# A minibinder along the edge of an Lrp/AsnC regulator

Our starting design was a 90-residue minibinder that lay with one helix and one strand against its target, an Lrp/AsnC family transcriptional regulator from Actinomycetes.

The target: MDELDAAIVRLLQSDARLSNRELARRIGVAPSTCLERVRLLRKHGVIRGFHADVDLDALRREVQALVTVRLRKHSRPSYEALKGTVSSWPEVLTLFVVSGDGDIVLHVAVQSPERLHAFLVDRLATRPEVDRFETSLIFQRVHNRVLDQLPEVS

The starting binder: MSRRERNEILAKELKEELEEALREMGVKDYEIRAEVLEDYSIEIDVEIKGLSMIEGLEVMLKLLKLALKFVEKNGIAKDGFFNFRIIIEN

Modelled complex:
């Protein structure tokens, strides 16, 4: 990704509603050049989409937790089955498949501790493949919206 | 009273409340670590063993409610100075 593409990606991460003319003006190119660069960044999957950043409390998601789940080693579902199942759970913001002491980590956000408990019972505790839970309450979350391309490592 | 001394008192108080709750629920096999780290954050880890998954989750709910009430009452964790984790293993 060249310096021009990096500048486009940085600006659109900061304000995805920039018009093409304003974006072109800020990076110092013709609007047609900017439009083609953005099209290619999207075509090649560098820019995957545009989304609103929403306050979780406004969505009545006032209790957040990371839930680490260890699965019994000979009972693990396929990644595709896991992904399909978890993507249907409105309580879950992010699923991580990890190495180490746990197999998956769920970032959940719900209305109350009672709703967190209900989520764990209803979605996870009934599964015979689940061996262990670890629940960590989240009190603070920092989300960096604007990410630069990191330097090459020699 | 220094910030560290206050947080050490808070960590000890929460640990004692968690232990009392576990005792009232009849939980025998548990371990609680409570400490104040170099950045003055309070770290509480509760490990519960020897219960069914469902029983463990009921215990977890009561401890989470207690911790959330404690955090609200004492005005802690708004800046990330409180870490609370519960581990359930059968």
């Amino acid at each position: 990704m060249d310096e021009l593409d990096a500048a486009i990606v940085r600006l659109l991460q900061s304000d995805a509603r920039l018009s093409n003319r304003e974006l072109a003006r800020r990076i110092g190119v013709a609007p047609s050049t900017c439009l083609e660069r953005v099209r290619l960044l999207r075509k090649h999957g560098v820019i995957r989409g545009f989304h609103a950043d929403v306050d979780l409390d406004a969505l009545r998601r006032e209790v957040q937790a990371l839930v680490t789940v260890r699965l019994r080693k000979h009972s693990r579902p396929s990644y595709e089955a896991l992904k399909g199942t978890v993507s249907s759970w409105p309580e879950v913001l992010t699923l991580f498949v990890v190495s180490g002491d746990g197999d998956i980590v769920l970032h959940v956000a719900v209305q109350s501790p009672e709703r967190l408990h209900a989520f764990l019972v209803d979605r996870l505790a009934t599964r015979p493949e689940v061996d262990r839970f670890e629940t960590s309450l989240i009190f603070q979350r920092v989300h960096n919206r604007v990410l630069d391309q990191l330097p090459e490592v020699s | 009273m220094s910030r560290r001394e206050r947080n050490e008192i808070l960590a000890k108080e929460l640990k004692e409340e968690l232990e009392e709750a576990l005792r009232e629920m009849g939980v025998k096999d548990y371990e609680i670590r409570a400490e104040v780290l170099e950045d003055y954050s309070i770290e509480i880890d509760v490990e519960i063993k020897g219960l069914s998954m469902i029983e463990g989750l009921e215990v977890m709910l009561k401890l989470l409610k207690l911790a959330l009430k404690f955090v609200e009452k004492n005005g802690i964790a708004k800046d990330g100075f409180f870490n609370f984790r519960i581990i359930i293993e059968n």

Every structure and outcome I describe was computed, and none was measured in an assay.

The binder's third strand paired with a target strand, with backbone hydrogen bonds joining binder F84, I86 and I88 to target L137, T135 and F133, respectively. Alongside it, the binder's second helix laid M53, I54, L57, M60, L61, L64 and L68 over a largely hydrophobic surface formed by that strand and a target helix. Binder K65 and R85 made salt bridges to target E114 and E134, while binder L68, V71 and F82 gathered around target F139.

Each variant was built on the best design up to that point, which I call the reference, and was compared with it. Changes always refer to the binder.

## L68F, I86L and I88K

Introduced into this binder, L68F, I86L and I88K were a large setback for predicted binding. F68 kept the leucine's contacts with target P113, L137 and F139 and also reached target V63. Both strand positions kept their backbone hydrogen bonds, so the contacts did not explain the loss. Leucine and lysine suit strands less well than isoleucine does, which may have mattered, but no single change could be blamed.

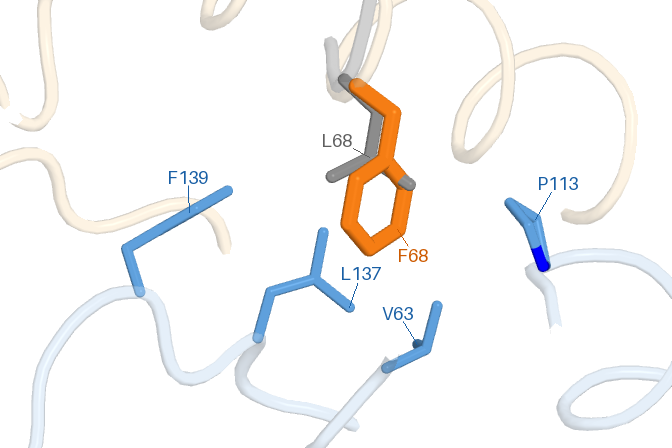
L68F beside target V63, P113, L137 and F139, with the old side chain in gray, the new one in orange and target residues in blue. Throughout, dashed lines are the polar contacts of just the one model drawn; only those that persist from model to model count as bonds in the text.

## L64M, A77I and R85Y

L64M, A77I and R85Y in the binder greatly weakened modelled binding. Helix residue L64 had rested on target L137, and loop residue A77 had only grazed target Q140. The variant could not be placed reliably, so its new contacts were unknown. Tyrosine cannot replace arginine's salt bridge to target E134, though that was only one possible cause.

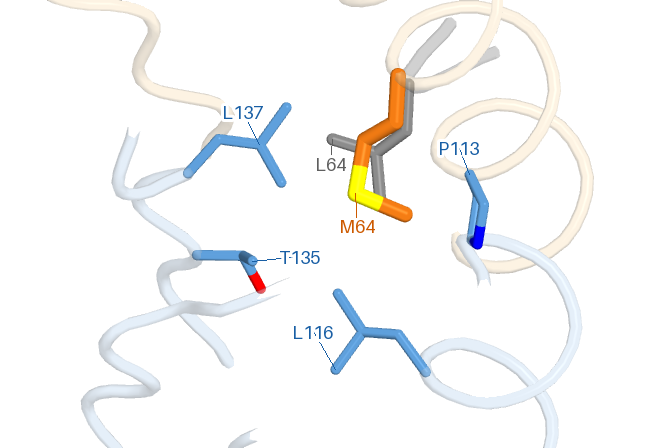
L64M with target P113, L116, T135 and L137.

## I87Q

Versus the reference, I87Q was predicted to bind worse. Glutamine still lay against target E134, as isoleucine had, while binder E89 lost touch with target R132. Perhaps the branched isoleucine held this strand in shape better than a flexible polar side chain could.

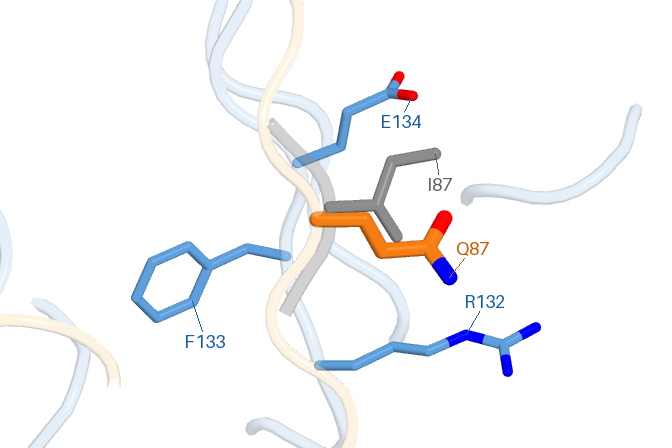
I87Q with target R132, F133 and E134.

## V71L, K78R and F84M

V71L, K78R and F84M together likely made a poorer binder than the reference. On the helix, L71 kept its contact with target F139, and loop residue 78 went from brushing target Q140 to leaning on F139. M84 preserved the backbone bond to target L137 but lost the phenylalanine's packing there. That loss may have outweighed the gain, although the changes were not separated.

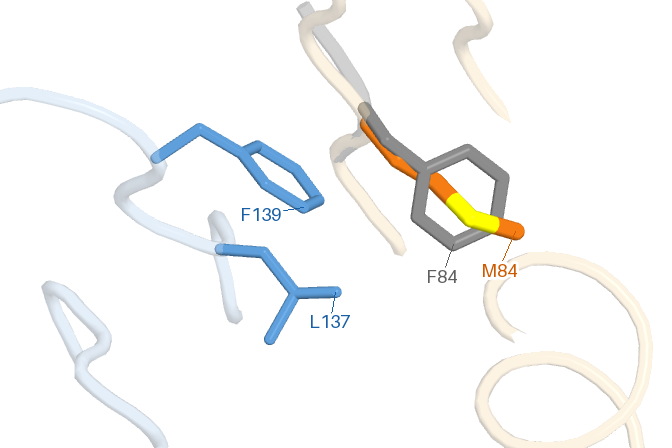
F84M with target L137 and F139.

## I54W

The prediction was that I54W weakened binding. On the binder's helix, isoleucine had touched target V121; tryptophan spread to target A125 and T126 as well, and binder E89 again left target R132. Touching more of the target did not help, and I suspect the ring was too bulky for this spot.

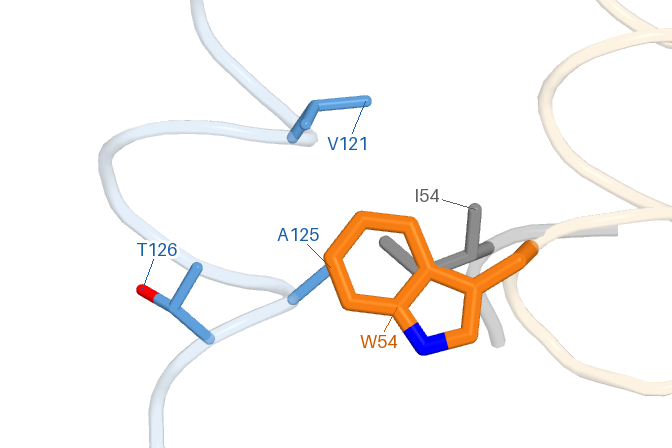
I54W with target V121, A125 and T126.

## M53V, K65F and I88D

In this binder, M53V, K65F and I88D were a severe setback for computed binding, and no dependable complex emerged. M53 had covered target A125 and F133, which a shorter valine might not reach. K65F removed the charge that had paired with target E114, and I88D put a poor strand former opposite target F133. Any of these could have contributed.

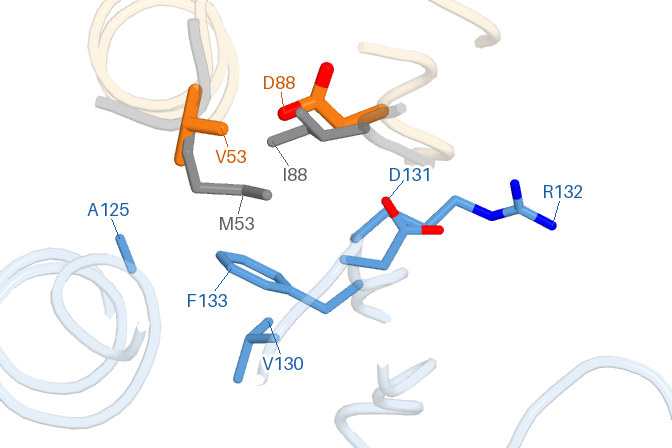
M53V and I88D with target A125, V130, D131, R132 and F133.

## F82H

F82H in the binder sharply weakened predicted binding. This strand phenylalanine had sat against target F139, whereas histidine hardly reached it, and binder L68 lost its F139 contact too. Since this was a lone change, I infer that a large nonpolar ring here helped hold the hydrophobic cluster together.

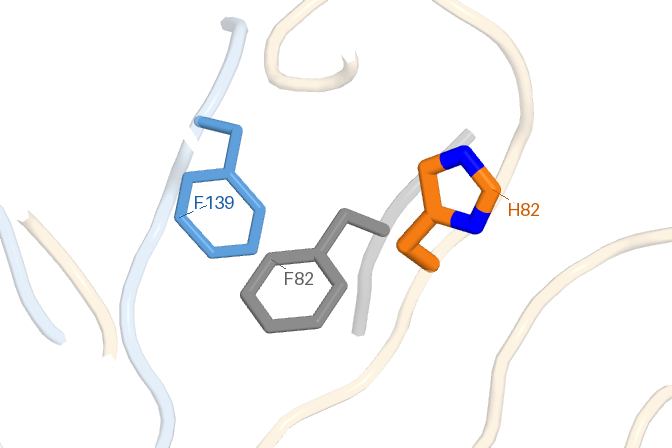
F82H with target F139.

## L57Y and A77V

Against the reference, L57Y with A77V was expected to bind far worse, and its position on the target was uncertain. Helix residue L57 had nestled among target L120, V121 and F133, while A77 had been marginal to the interface. A larger, hydroxyl-bearing ring in that hydrophobic pocket seemed the likelier culprit, though this pair could not establish it.

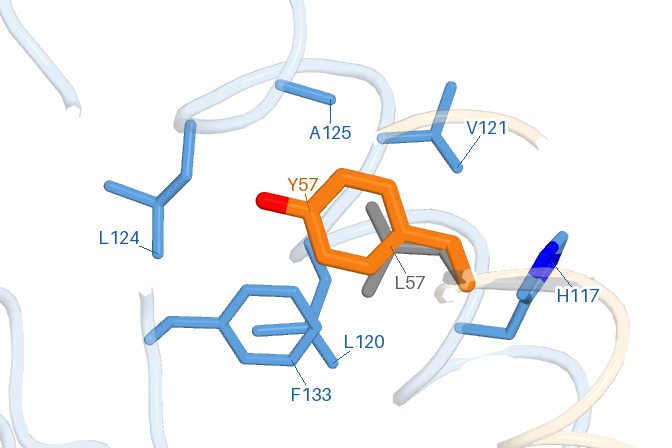
L57Y with target H117, L120, V121, L124, A125 and F133.

## M53K, F82T and F84M

M53K, F82T and F84M likely gave a much poorer binder. Residue 53 left target A125 and F133; the lysine hydrogen-bonded to the backbone of target V130 but brought its positive charge near target R72. T82 scarcely met target F139, although binder F81 and M84 now touched it. The R85 salt bridge, the I88 backbone bond and the E89 contact all disappeared, suggesting that the strand pairing had loosened.

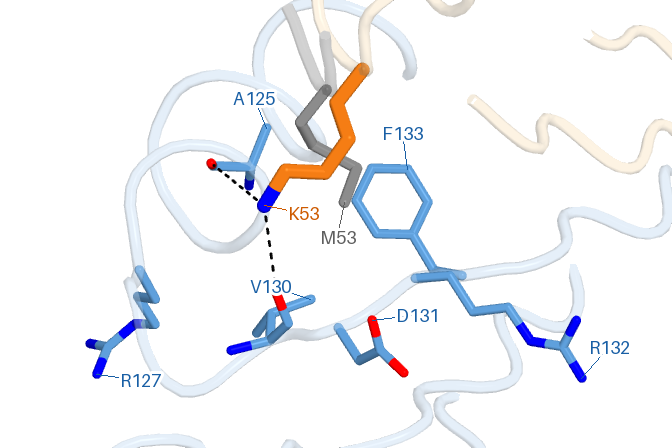
M53K with target A125, R127, V130, D131, R132 and F133.

## R85F and N90Y

The calculations suggested that R85F with N90Y greatly weakened binding, and they yielded no trustworthy placement. R85 had lain across target E134 and S136, while terminal N90 had only skimmed target R72 and D131. Once more an aromatic ring had replaced the charge facing target E134, but once more alongside another change.

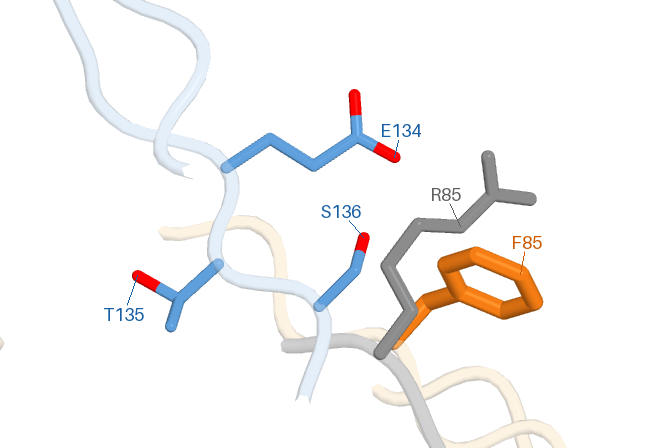
R85F with target E134, T135 and S136.

## D79G and N90S

Introduced together, D79G and N90S were roughly neutral for predicted binding, and the reference stayed. D79 had made no steady contact, and glycine only brushed target Q140. S90 remained faintly in touch with target D131. Both loop positions seemed peripheral to the interface.

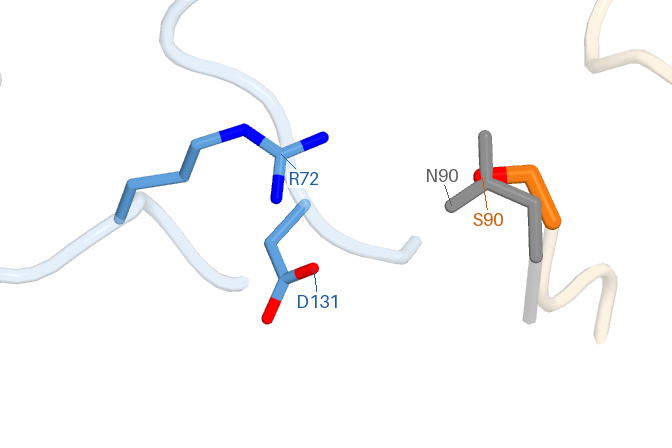
N90S with target R72 and D131.

## I54V

I54V in the binder strengthened modelled binding and became the reference. Valine gave up the contact with target V121 and just grazed target A125, while neighbouring binder M53 gained target D131. Taken with I54W, this suggested that less bulk let the helix settle better. Binder E89 lost target R132 here too, so that loss alone was a poor explanation for the earlier setbacks.

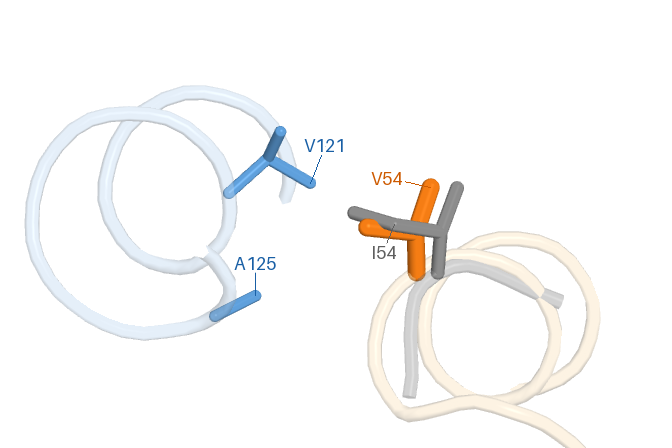
I54V with target V121 and A125.

## L57W

Versus the new reference, L57W was predicted to bind far worse, with no reliable docked arrangement. This time position 57 changed alone. Together with the tyrosine variant, it suggested that the pocket formed by target L120, V121 and F133 fitted leucine but had no room for a large ring.

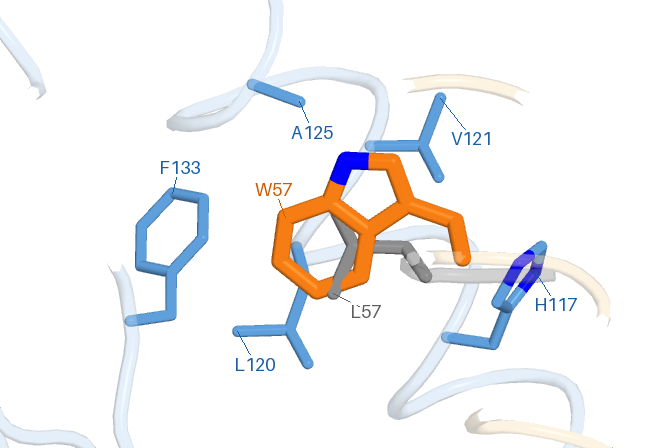
L57W with target H117, L120, V121, A125 and F133.

## V54S, E58Q and L68K

V54S, E58Q and L68K likely produced a much poorer binder, one that could not be positioned with confidence. In the reference, V54 had lightly touched target A125, and E58 had hydrogen-bonded to target H117. L68 had sat among target P113, L137 and F139, where burying a lysine would probably be costly, though the other helix changes may have shared the blame.

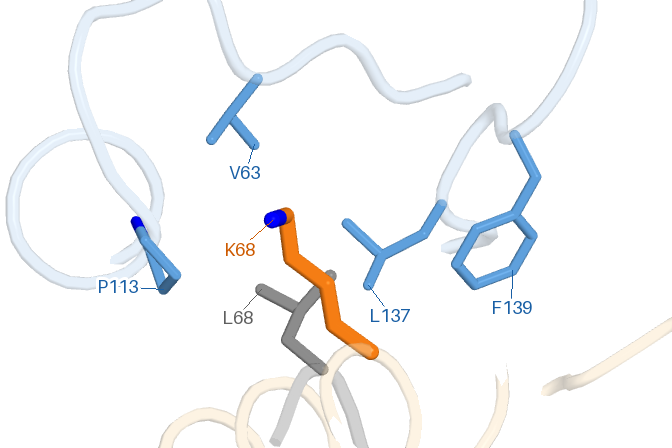
L68K with target V63, P113, L137 and F139.

## M53L, L64I and R85K

The prediction was that M53L, L64I and R85K strengthened binding, and all were carried forward. L53 traded target A125 for V130 while keeping D131 and F133, and I64 added target P113 to its L137 contact. K85 rested on target S136 without the arginine's salt bridge, and binder E89 regained target R132. Each change preserved its side chain's character, so a finer fit was a plausible reason, but the credit belonged to the set.

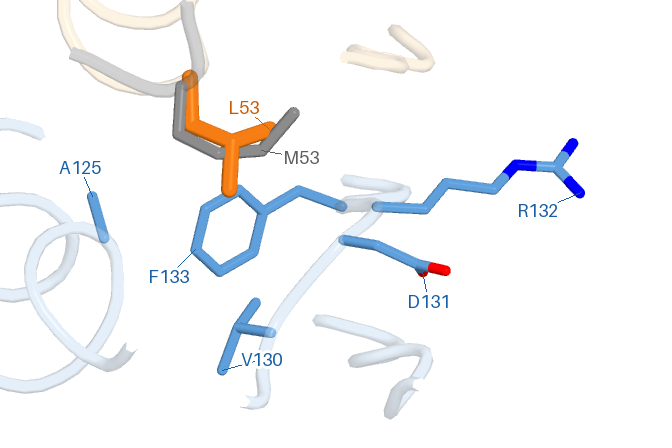
M53L with target A125, V130, D131, R132 and F133.

## M60Q and I88V

Introduced into that reference, M60Q and I88V improved predicted binding and were kept. On the helix, Q60 gave up methionine's contact with target L120 but stayed against target T135 and hydrogen-bonded to it, a natural match for an amide and a threonine. V88, still branched, kept the backbone bond to target F133. Binder K78 reached target F139 and E89 formed a salt bridge with target R70, while binder L68 left target P113 and V71 left target F139. Neither change was tested alone.

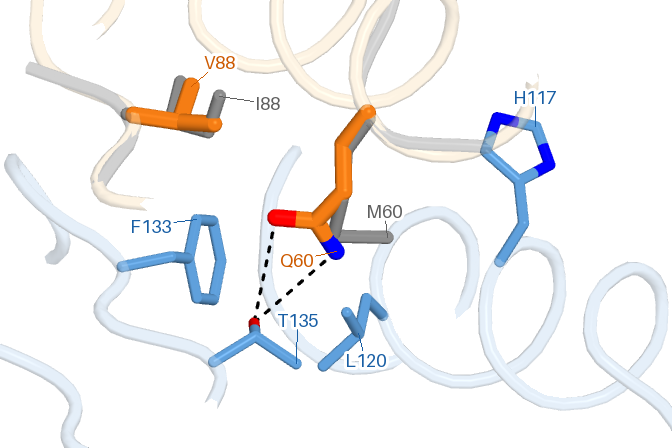
M60Q and I88V with target H117, L120, F133 and T135.

## The final design

That variant was the best overall. It carried M53L, I54V, M60Q, L64I, R85K and I88V, and was predicted to bind far better than the start, with a confidently modelled interface.

The final binder: MSRRERNEILAKELKEELEEALREMGVKDYEIRAEVLEDYSIEIDVEIKGLSLVEGLEVQLKLIKLALKFVEKNGIAKDGFFNFKIIVEN

In this complex, binder K85 did form a salt bridge with target E134, E89 paired with target R70 and R132, and the backbone of binder G80 hydrogen-bonded to target Q140.

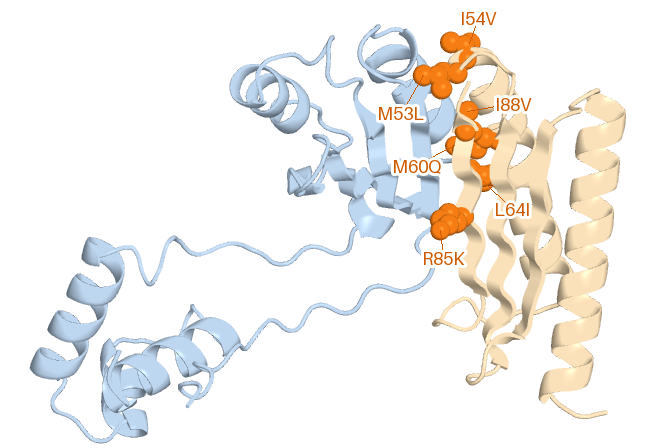
The whole final complex, with the target in pale blue, the binder in pale orange and side chains that differ from the start as orange spheres.

## What this target wants

The predictions favored a binder strand paired through positions 84, 86 and 88 with target L137, T135 and F133. They preferred phenylalanine at binder 82, against target F139, and isoleucine over glutamine at 87. Phenylalanine at 84 and branched hydrophobic residues at 86 and 88 were supported less directly.

On the binder's helix, they favored medium-sized aliphatic side chains at 53, 57, 61, 64 and 68, especially leucine at 57, with a small valine at 54. The best design added glutamine at 60 for target T135, positive charges at 65 and 85 for target E114 and E134, and glutamate at 89 for the target's arginines, though none of these was tested alone.

The clearest things to avoid were tryptophan at binder 54 or 57 and histidine at 82. Combined changes also argued, more tentatively, against charges at 53, 68 or 88 and aromatic rings at 65 or 85. Overall, the predictions favored close fit over added bulk.